# Interface swaps in a minibinder against a LuxR-type domain protein

An arginine in a target loop, met by two aspartates and a tyrosine of the starting binder, was the most distinctive residue of this site. The target was an HTH luxR-type domain-containing protein from Gammaproteobacteria, and the binder was a helical, 66-residue minibinder.

Target sequence: MPAGNHEIKCMACGLNCPIEAEEKMERSLCGERKFSVWPDKNYFFKRAVNDLVFREITCFLPEGMVVVDFSLDNILYFLHEEWAEKLQETGLKVILLADKSMLPMANFWMLRSGLLWSVVEVNDSLSSLIKKIKRIMLGRNLRCRRTPSLTEREMKTLRLLADGHSSQDIARIMACDTRSVYRFQYSLCKKFGGLNRLRELRFRHNIPALD

Starting binder: SSEEEDLAEMARIFRELDRRYQRLKKEFEKTGDPELERQMEEVDDEMMDIRFGPEEYAARLRRRRQ

In silico complex, binder last:
């Protein structure tokens, strides 16, 4: 997980107060409802979501909400459990705004026990997105059921690739042959929408060739 | 008062819509029928009208009484 962006901050006003475990928030002087966009790495995404919430929806969820920038650019935040555990501790309503290539990973996390979150695809029209967020505010948990989830083996392969392991190392660690690793890599490539998407991961994060 | 009567009726309608949503959801989980999903969305649309536009919804109820 990338360093330096583990803190979840409220965006309802200019003070950027940290959002902590639900118990501590009982004593907050700031306000009644919390809103955040996390990870805080894409200014345009953050501004767009903030404007949507405060212009179109009039944020009035009692527990507040966090909109997760579940994009390929942020993939390293989502490889392990720590991000999900952190968000779960806040008690906020969690919405994964995922691009299409990230839907298989979003669905992987939604299959975990105890995660009653929503997944919404980012490429919807603005009006469709507003309606979906309003449905979530009614208490619905939206899913993208049409997209297959990553398997446990595919997720392990991706984690090891992100750590810089070669196909030979991955085969050794996973106790399988290199042909199996190649099949897992091929399946990952297919689910992420092709080699170009995984090349972006490789170039940005200095990960070895996926072939 | 008239306002209290409207709020009480809207609360009853909201609860009935939620019960209908839950019945449709159970059936959708068994069958996967896209028509059931469409019906669930129609129920959600009505519930959103109550939740996010209660004054306009109340005006619709008053027109129906006339």

Structures and outcomes alike were computed, so each verdict came from a model rather than an experiment.

That arginine, target R140, formed salt bridges with binder D18 and D44 and lay against binder Y21. Binder E41 and D44 paired with target R135, and binder D45 with target K131. Binder F14, M47, M48 and R51 gathered around target L138, while binder F52 rested on target K134 and M137.

Each trial applied swaps to the template, the best binder so far, which was initially the starting design.

## Trial 1: D45->S and R51->V

Swapping D45->S and R51->V was predicted to weaken binding. Serine removed the charge that had paired with target K131, and valine shortened a side chain that had rested on target L138. The variant could not be placed reliably, leaving its new contacts unknown.

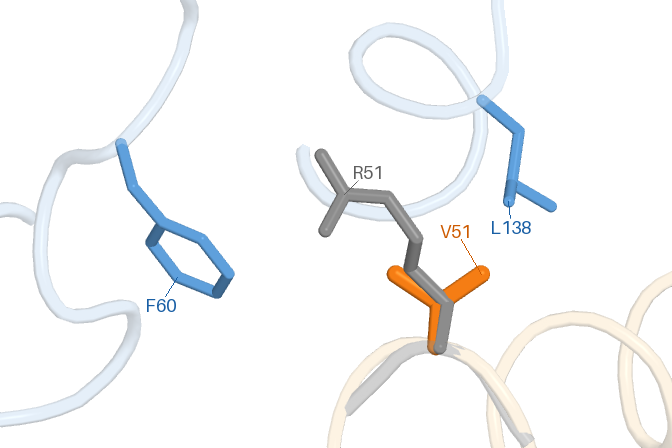
R51->V overlaid on the template's pose near target F60 and L138, with the old side chain gray, the new one orange and target residues blue. Here and below, any dashes link polar atoms that lie close in one sampled model; only those that persist from model to model count as bonds in the text.

## Trial 2: D18->F and F52->Y

With D18->F and F52->Y, predicted binding weakened sharply. Phenylalanine could not replace the salt bridge to target R140, and tyrosine added a polar hydroxyl to the ring lying against target K134 and M137. Either could have been costly, but no dependable complex emerged.

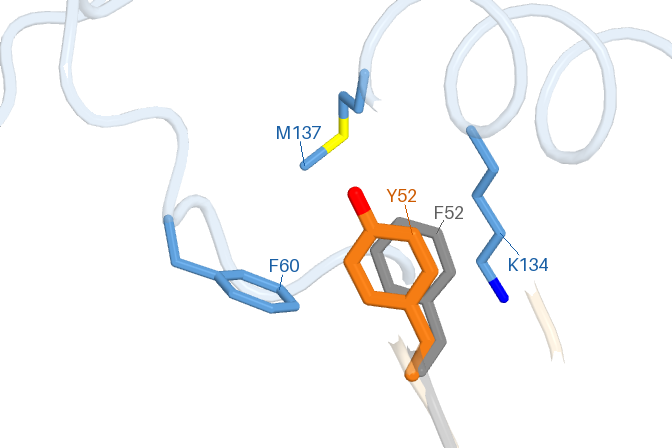
F52->Y, superimposed on the template's pose, beside target F60, K134 and M137.

## Trial 3: D18->N and M47->D

The pair D18->N and M47->D was predicted to weaken binding greatly. Asparagine kept aspartate's size but lacked its charge for target R140, while D47 put a carboxylate where methionine had touched target L138. Burying a charge against leucine is generally unfavorable, although the uncertain pose left this explanation an inference.

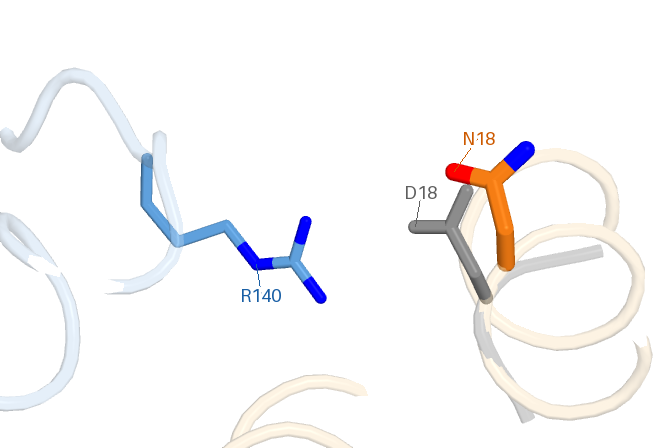
D18->N, laid onto the template's pose, with target R140.

## Trial 4: D18->E and D44->Q

Modelled binding weakened after D18->E and D44->Q. Binder D44 had bridged target R135 and R140, and neutral glutamine could form neither salt bridge. E18 kept its charge but was longer, perhaps fitting target R140 less well. The new arrangement remained unresolved.

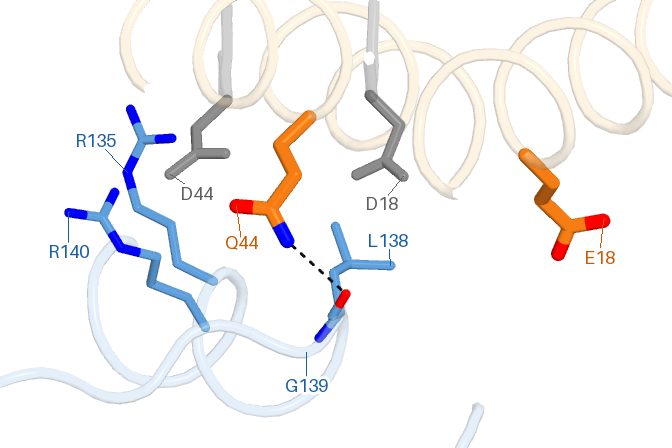
D44->Q and D18->E with target R135, L138, G139 and R140.

## Trial 5: E37->W and R51->I

Combining E37->W with R51->I was predicted to weaken binding substantially. Binder E37 had no consistent target partner, and isoleucine could in principle have suited target L138, where R51 had rested. The old contacts did not explain the loss, and no reliable new ones were available.

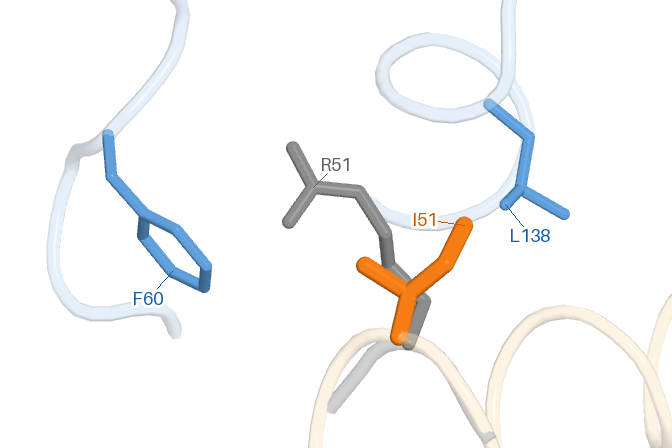
R51->I, placed in the template's pose, near target F60 and L138.

## Trial 6: M48->I and R51->V

Together, M48->I and R51->V were predicted to strengthen binding greatly. Binder M48 had spread across target K131, K134, R135 and L138, whereas I48 touched only K134 and L138. Binder V51 grazed target C59 and L138, and binder F14 lost its contact with that leucine.

Compact, branched side chains may have let the helix settle better, but the shrinking contacts did not themselves explain the gain. R51->V had also appeared in trial 1, and neither swap was tested alone. This variant became the template.

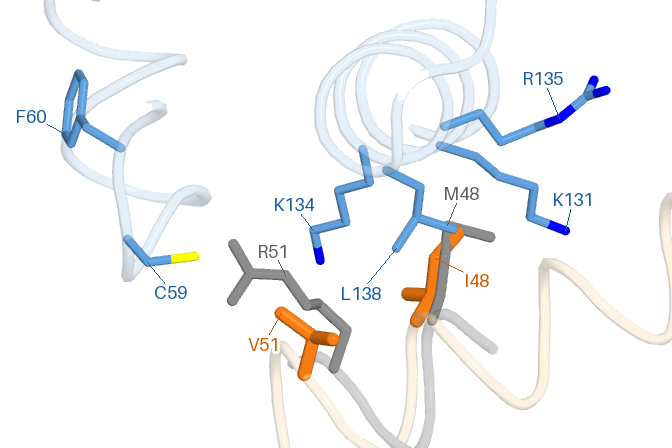
M48->I and R51->V among target C59, F60, K131, K134, R135 and L138.

## Trial 7: Y21->T and E41->H

Y21->T with E41->H severely weakened predicted binding. Threonine lacked the broad ring that had lain against target R140, and mostly neutral histidine was unlikely to preserve the salt bridge to target R135. Both arginines may have lost support, though the binder's position was uncertain.

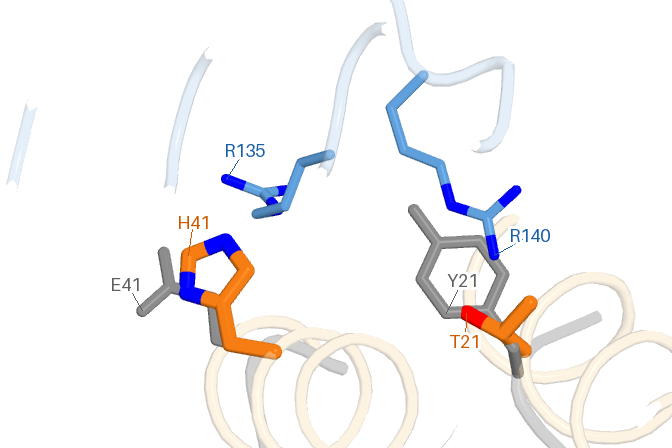
E41->H and Y21->T beside target R135 and R140.

## Trial 8: V51->L and A58->R

Swapping V51->L and A58->R left predicted binding about the same. Leucine, like valine, only brushed target L138, and the faint contact with target C59 disappeared. Binder position 58, in the third helix, had no steady partner before or after. Neither swap was kept.

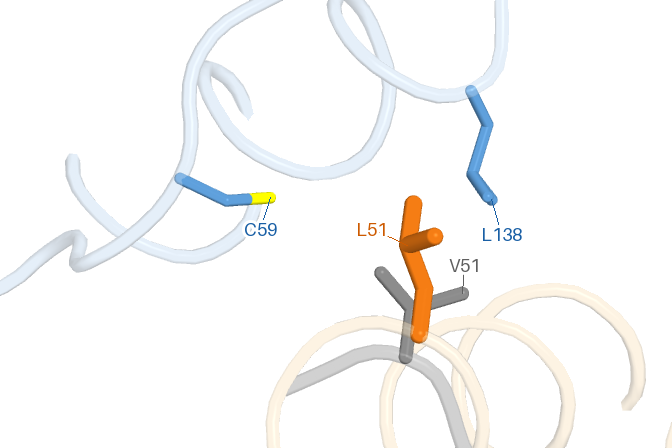
V51->L next to target C59 and L138.

## Trial 9: E41->N and D44->M

E41->N and D44->M were predicted to weaken binding by a wide margin. They removed both second-helix charges that had paired with target R135, along with D44's bridge to target R140. No trustworthy pose resulted, suggesting that neutral side chains served this basic patch poorly.

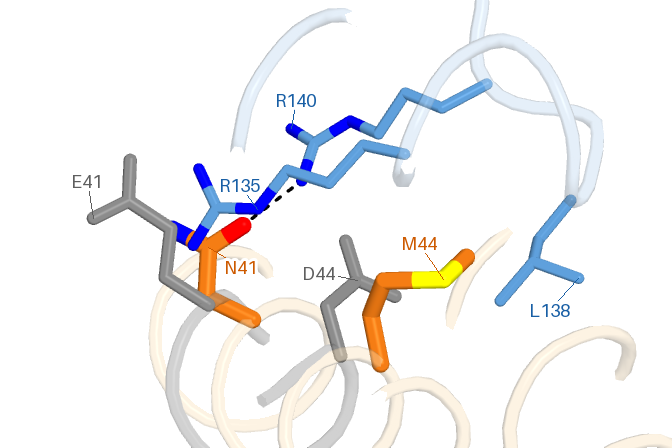
D44->M and E41->N with target R135, L138 and R140.

## Trial 10: Q22->W and M47->A

After Q22->W and M47->A, computed binding strengthened. Binder W22 lightly touched target R140, where glutamine had made no lasting contact. Binder A47 only skimmed target L138, and binder D44 and I48 stopped packing against that leucine. Unlike the earlier aspartate at position 47, alanine removed bulk without adding charge, which may have been easier to accommodate. These faint contacts did not clearly explain the gain. Both swaps entered the template.

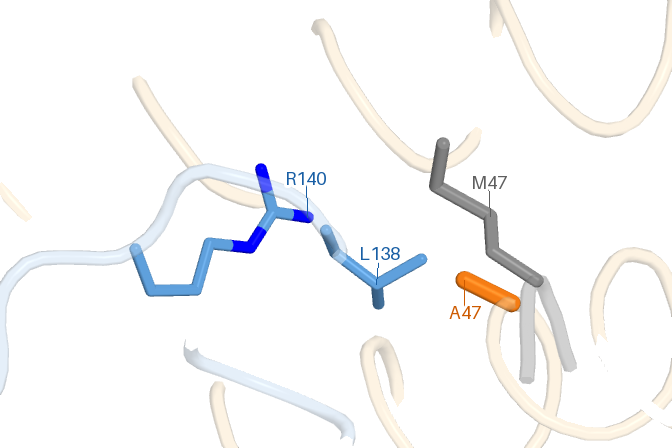
M47->A near target L138 and R140.

## Trial 11: K26->A and D45->S

Predicted binding was essentially unchanged by K26->A and D45->S. Binder position 26 made no steady contact in either form, while S45 traded the salt bridge with target K131 for a glancing touch. That bridge appeared dispensable here, although the same swap had been part of a loss in trial 1. The template was retained.

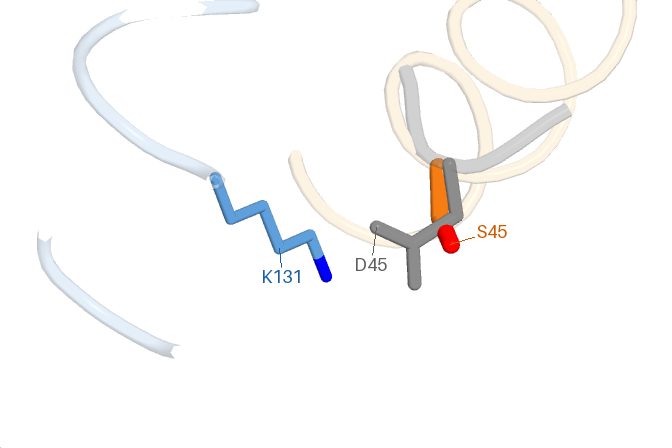
D45->S beside target K131.

## Trial 12: D18->Y and F52->N

The swaps D18->Y and F52->N were predicted to weaken binding drastically. Tyrosine removed a charge facing target R140, and small, polar asparagine replaced a ring covering target C59, K134 and M137. Both losses were plausible causes, but the variant had no convincing placement.

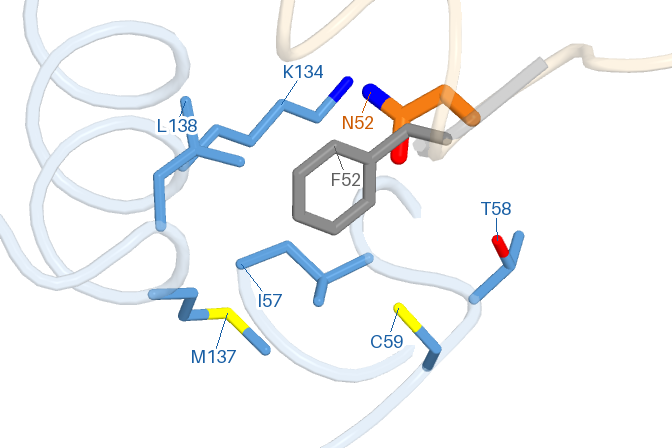
F52->N, overlaid on the template's pose, among target I57, T58, C59, K134, M137 and L138.

## Trial 13: E29->W and D44->E

With E29->W and D44->E, modelled binding became much weaker. Glutamate preserved the charge at position 44, but its extra length may have disturbed the bridges to target R135 and R140. Alternatively, bulky tryptophan may have fitted poorly near target R145, which binder E29 had grazed. The pose was too uncertain to decide.

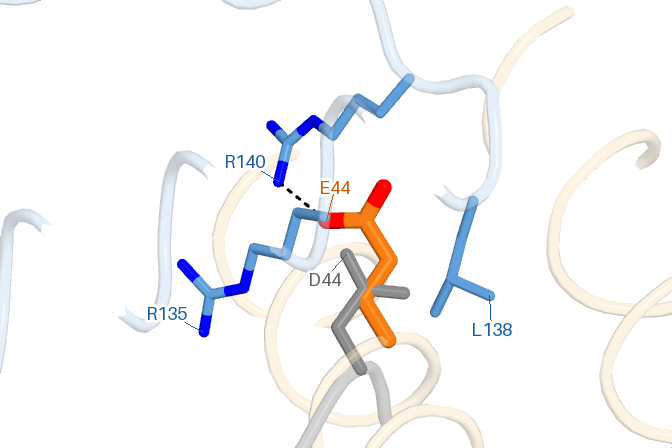
D44->E with target R135, L138 and R140.

## Trial 14: K25->E and E29->D

K25->E with E29->D was predicted to strengthen binding. Binder K25 had only brushed target N141, and binder E29 target R145. Now E25 and D29, one turn apart on the first helix, both formed salt bridges with R145, and binder F28 packed against it. This acidic and aromatic grouping probably accounted for the gain, and both swaps were carried forward.

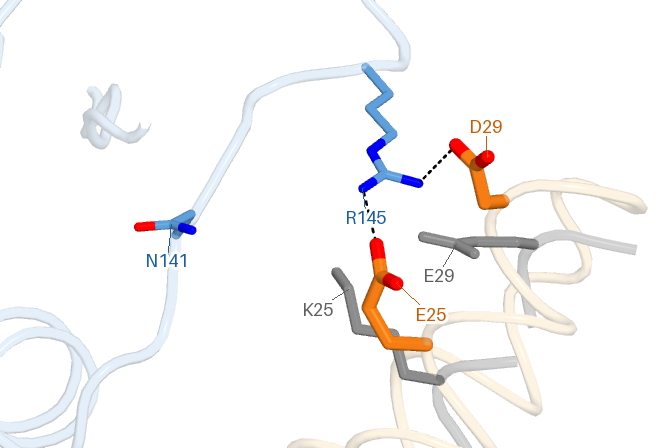
E29->D and K25->E beside target N141 and R145.

## Trial 15: Y21->F and D44->N

Y21->F and D44->N weakened predicted binding markedly. Phenylalanine dropped the hydroxyl from the ring against target R140, and asparagine removed the charge bridging target R135 and R140. The lost charge seemed the likelier cause, but the swaps were not separated and no firm pose emerged.

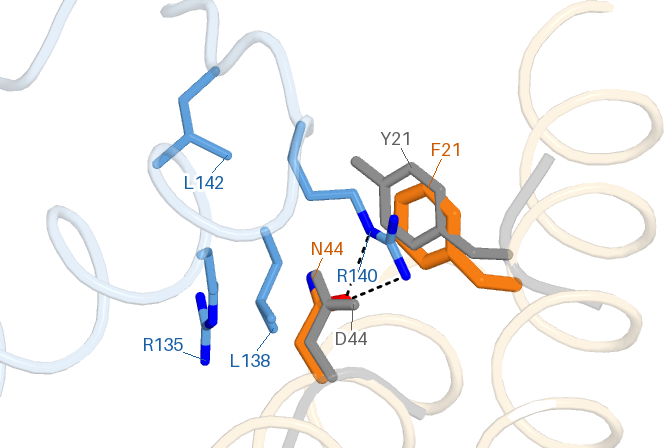
D44->N and Y21->F among target R135, L138, R140 and L142.

## The final design

The best design came from trial 14 and carried Q22->W, K25->E, E29->D, M47->A, M48->I and R51->V. Its interface was modelled with confidence, and it was predicted to bind far more strongly than the starting design.

Final binder: SSEEEDLAEMARIFRELDRRYWRLEKEFDKTGDPELERQMEEVDDEAIDIVFGPEEYAARLRRRRQ

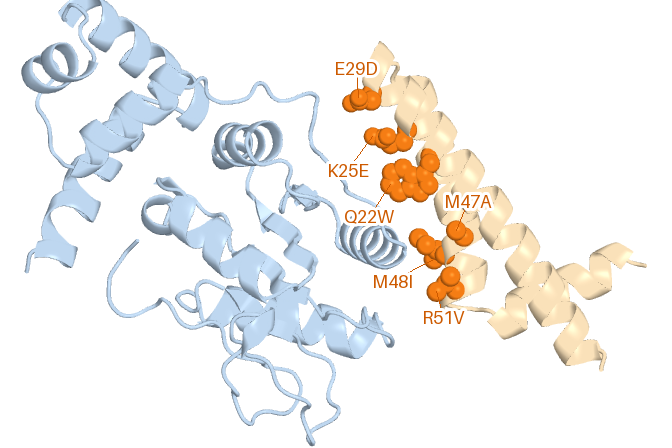
The whole final complex, with the target pale blue, the binder pale orange and side chains differing from the start as orange spheres.

## What the predictions favored

The predictions favored acidic side chains, with aromatic rings nearby, facing the target's arginines. Binder D18, Y21 and D44 held target R140, with D44 also bridging target R135, while binder E25, F28 and D29 held target R145. In the final complex, binder E37 also paired with target R146, and binder D45 made an apparently optional bridge to target K131.

Nonpolar side chains suited the neighboring surface: binder F14 and V51 on target L138, binder I48 on target K134, and binder F52 across target C59, K134 and M137. Compact residues were favored at binder positions 47, 48 and 51, although leucine was tolerated at 51.

The predictions argued against replacing binder D18 or D44, even with glutamate or asparagine, against altering Y21, E41 or F52, and against an acid at position 47. Because every swap had a partner, these cautions remained inferences, best supported for the two aspartates facing target R140.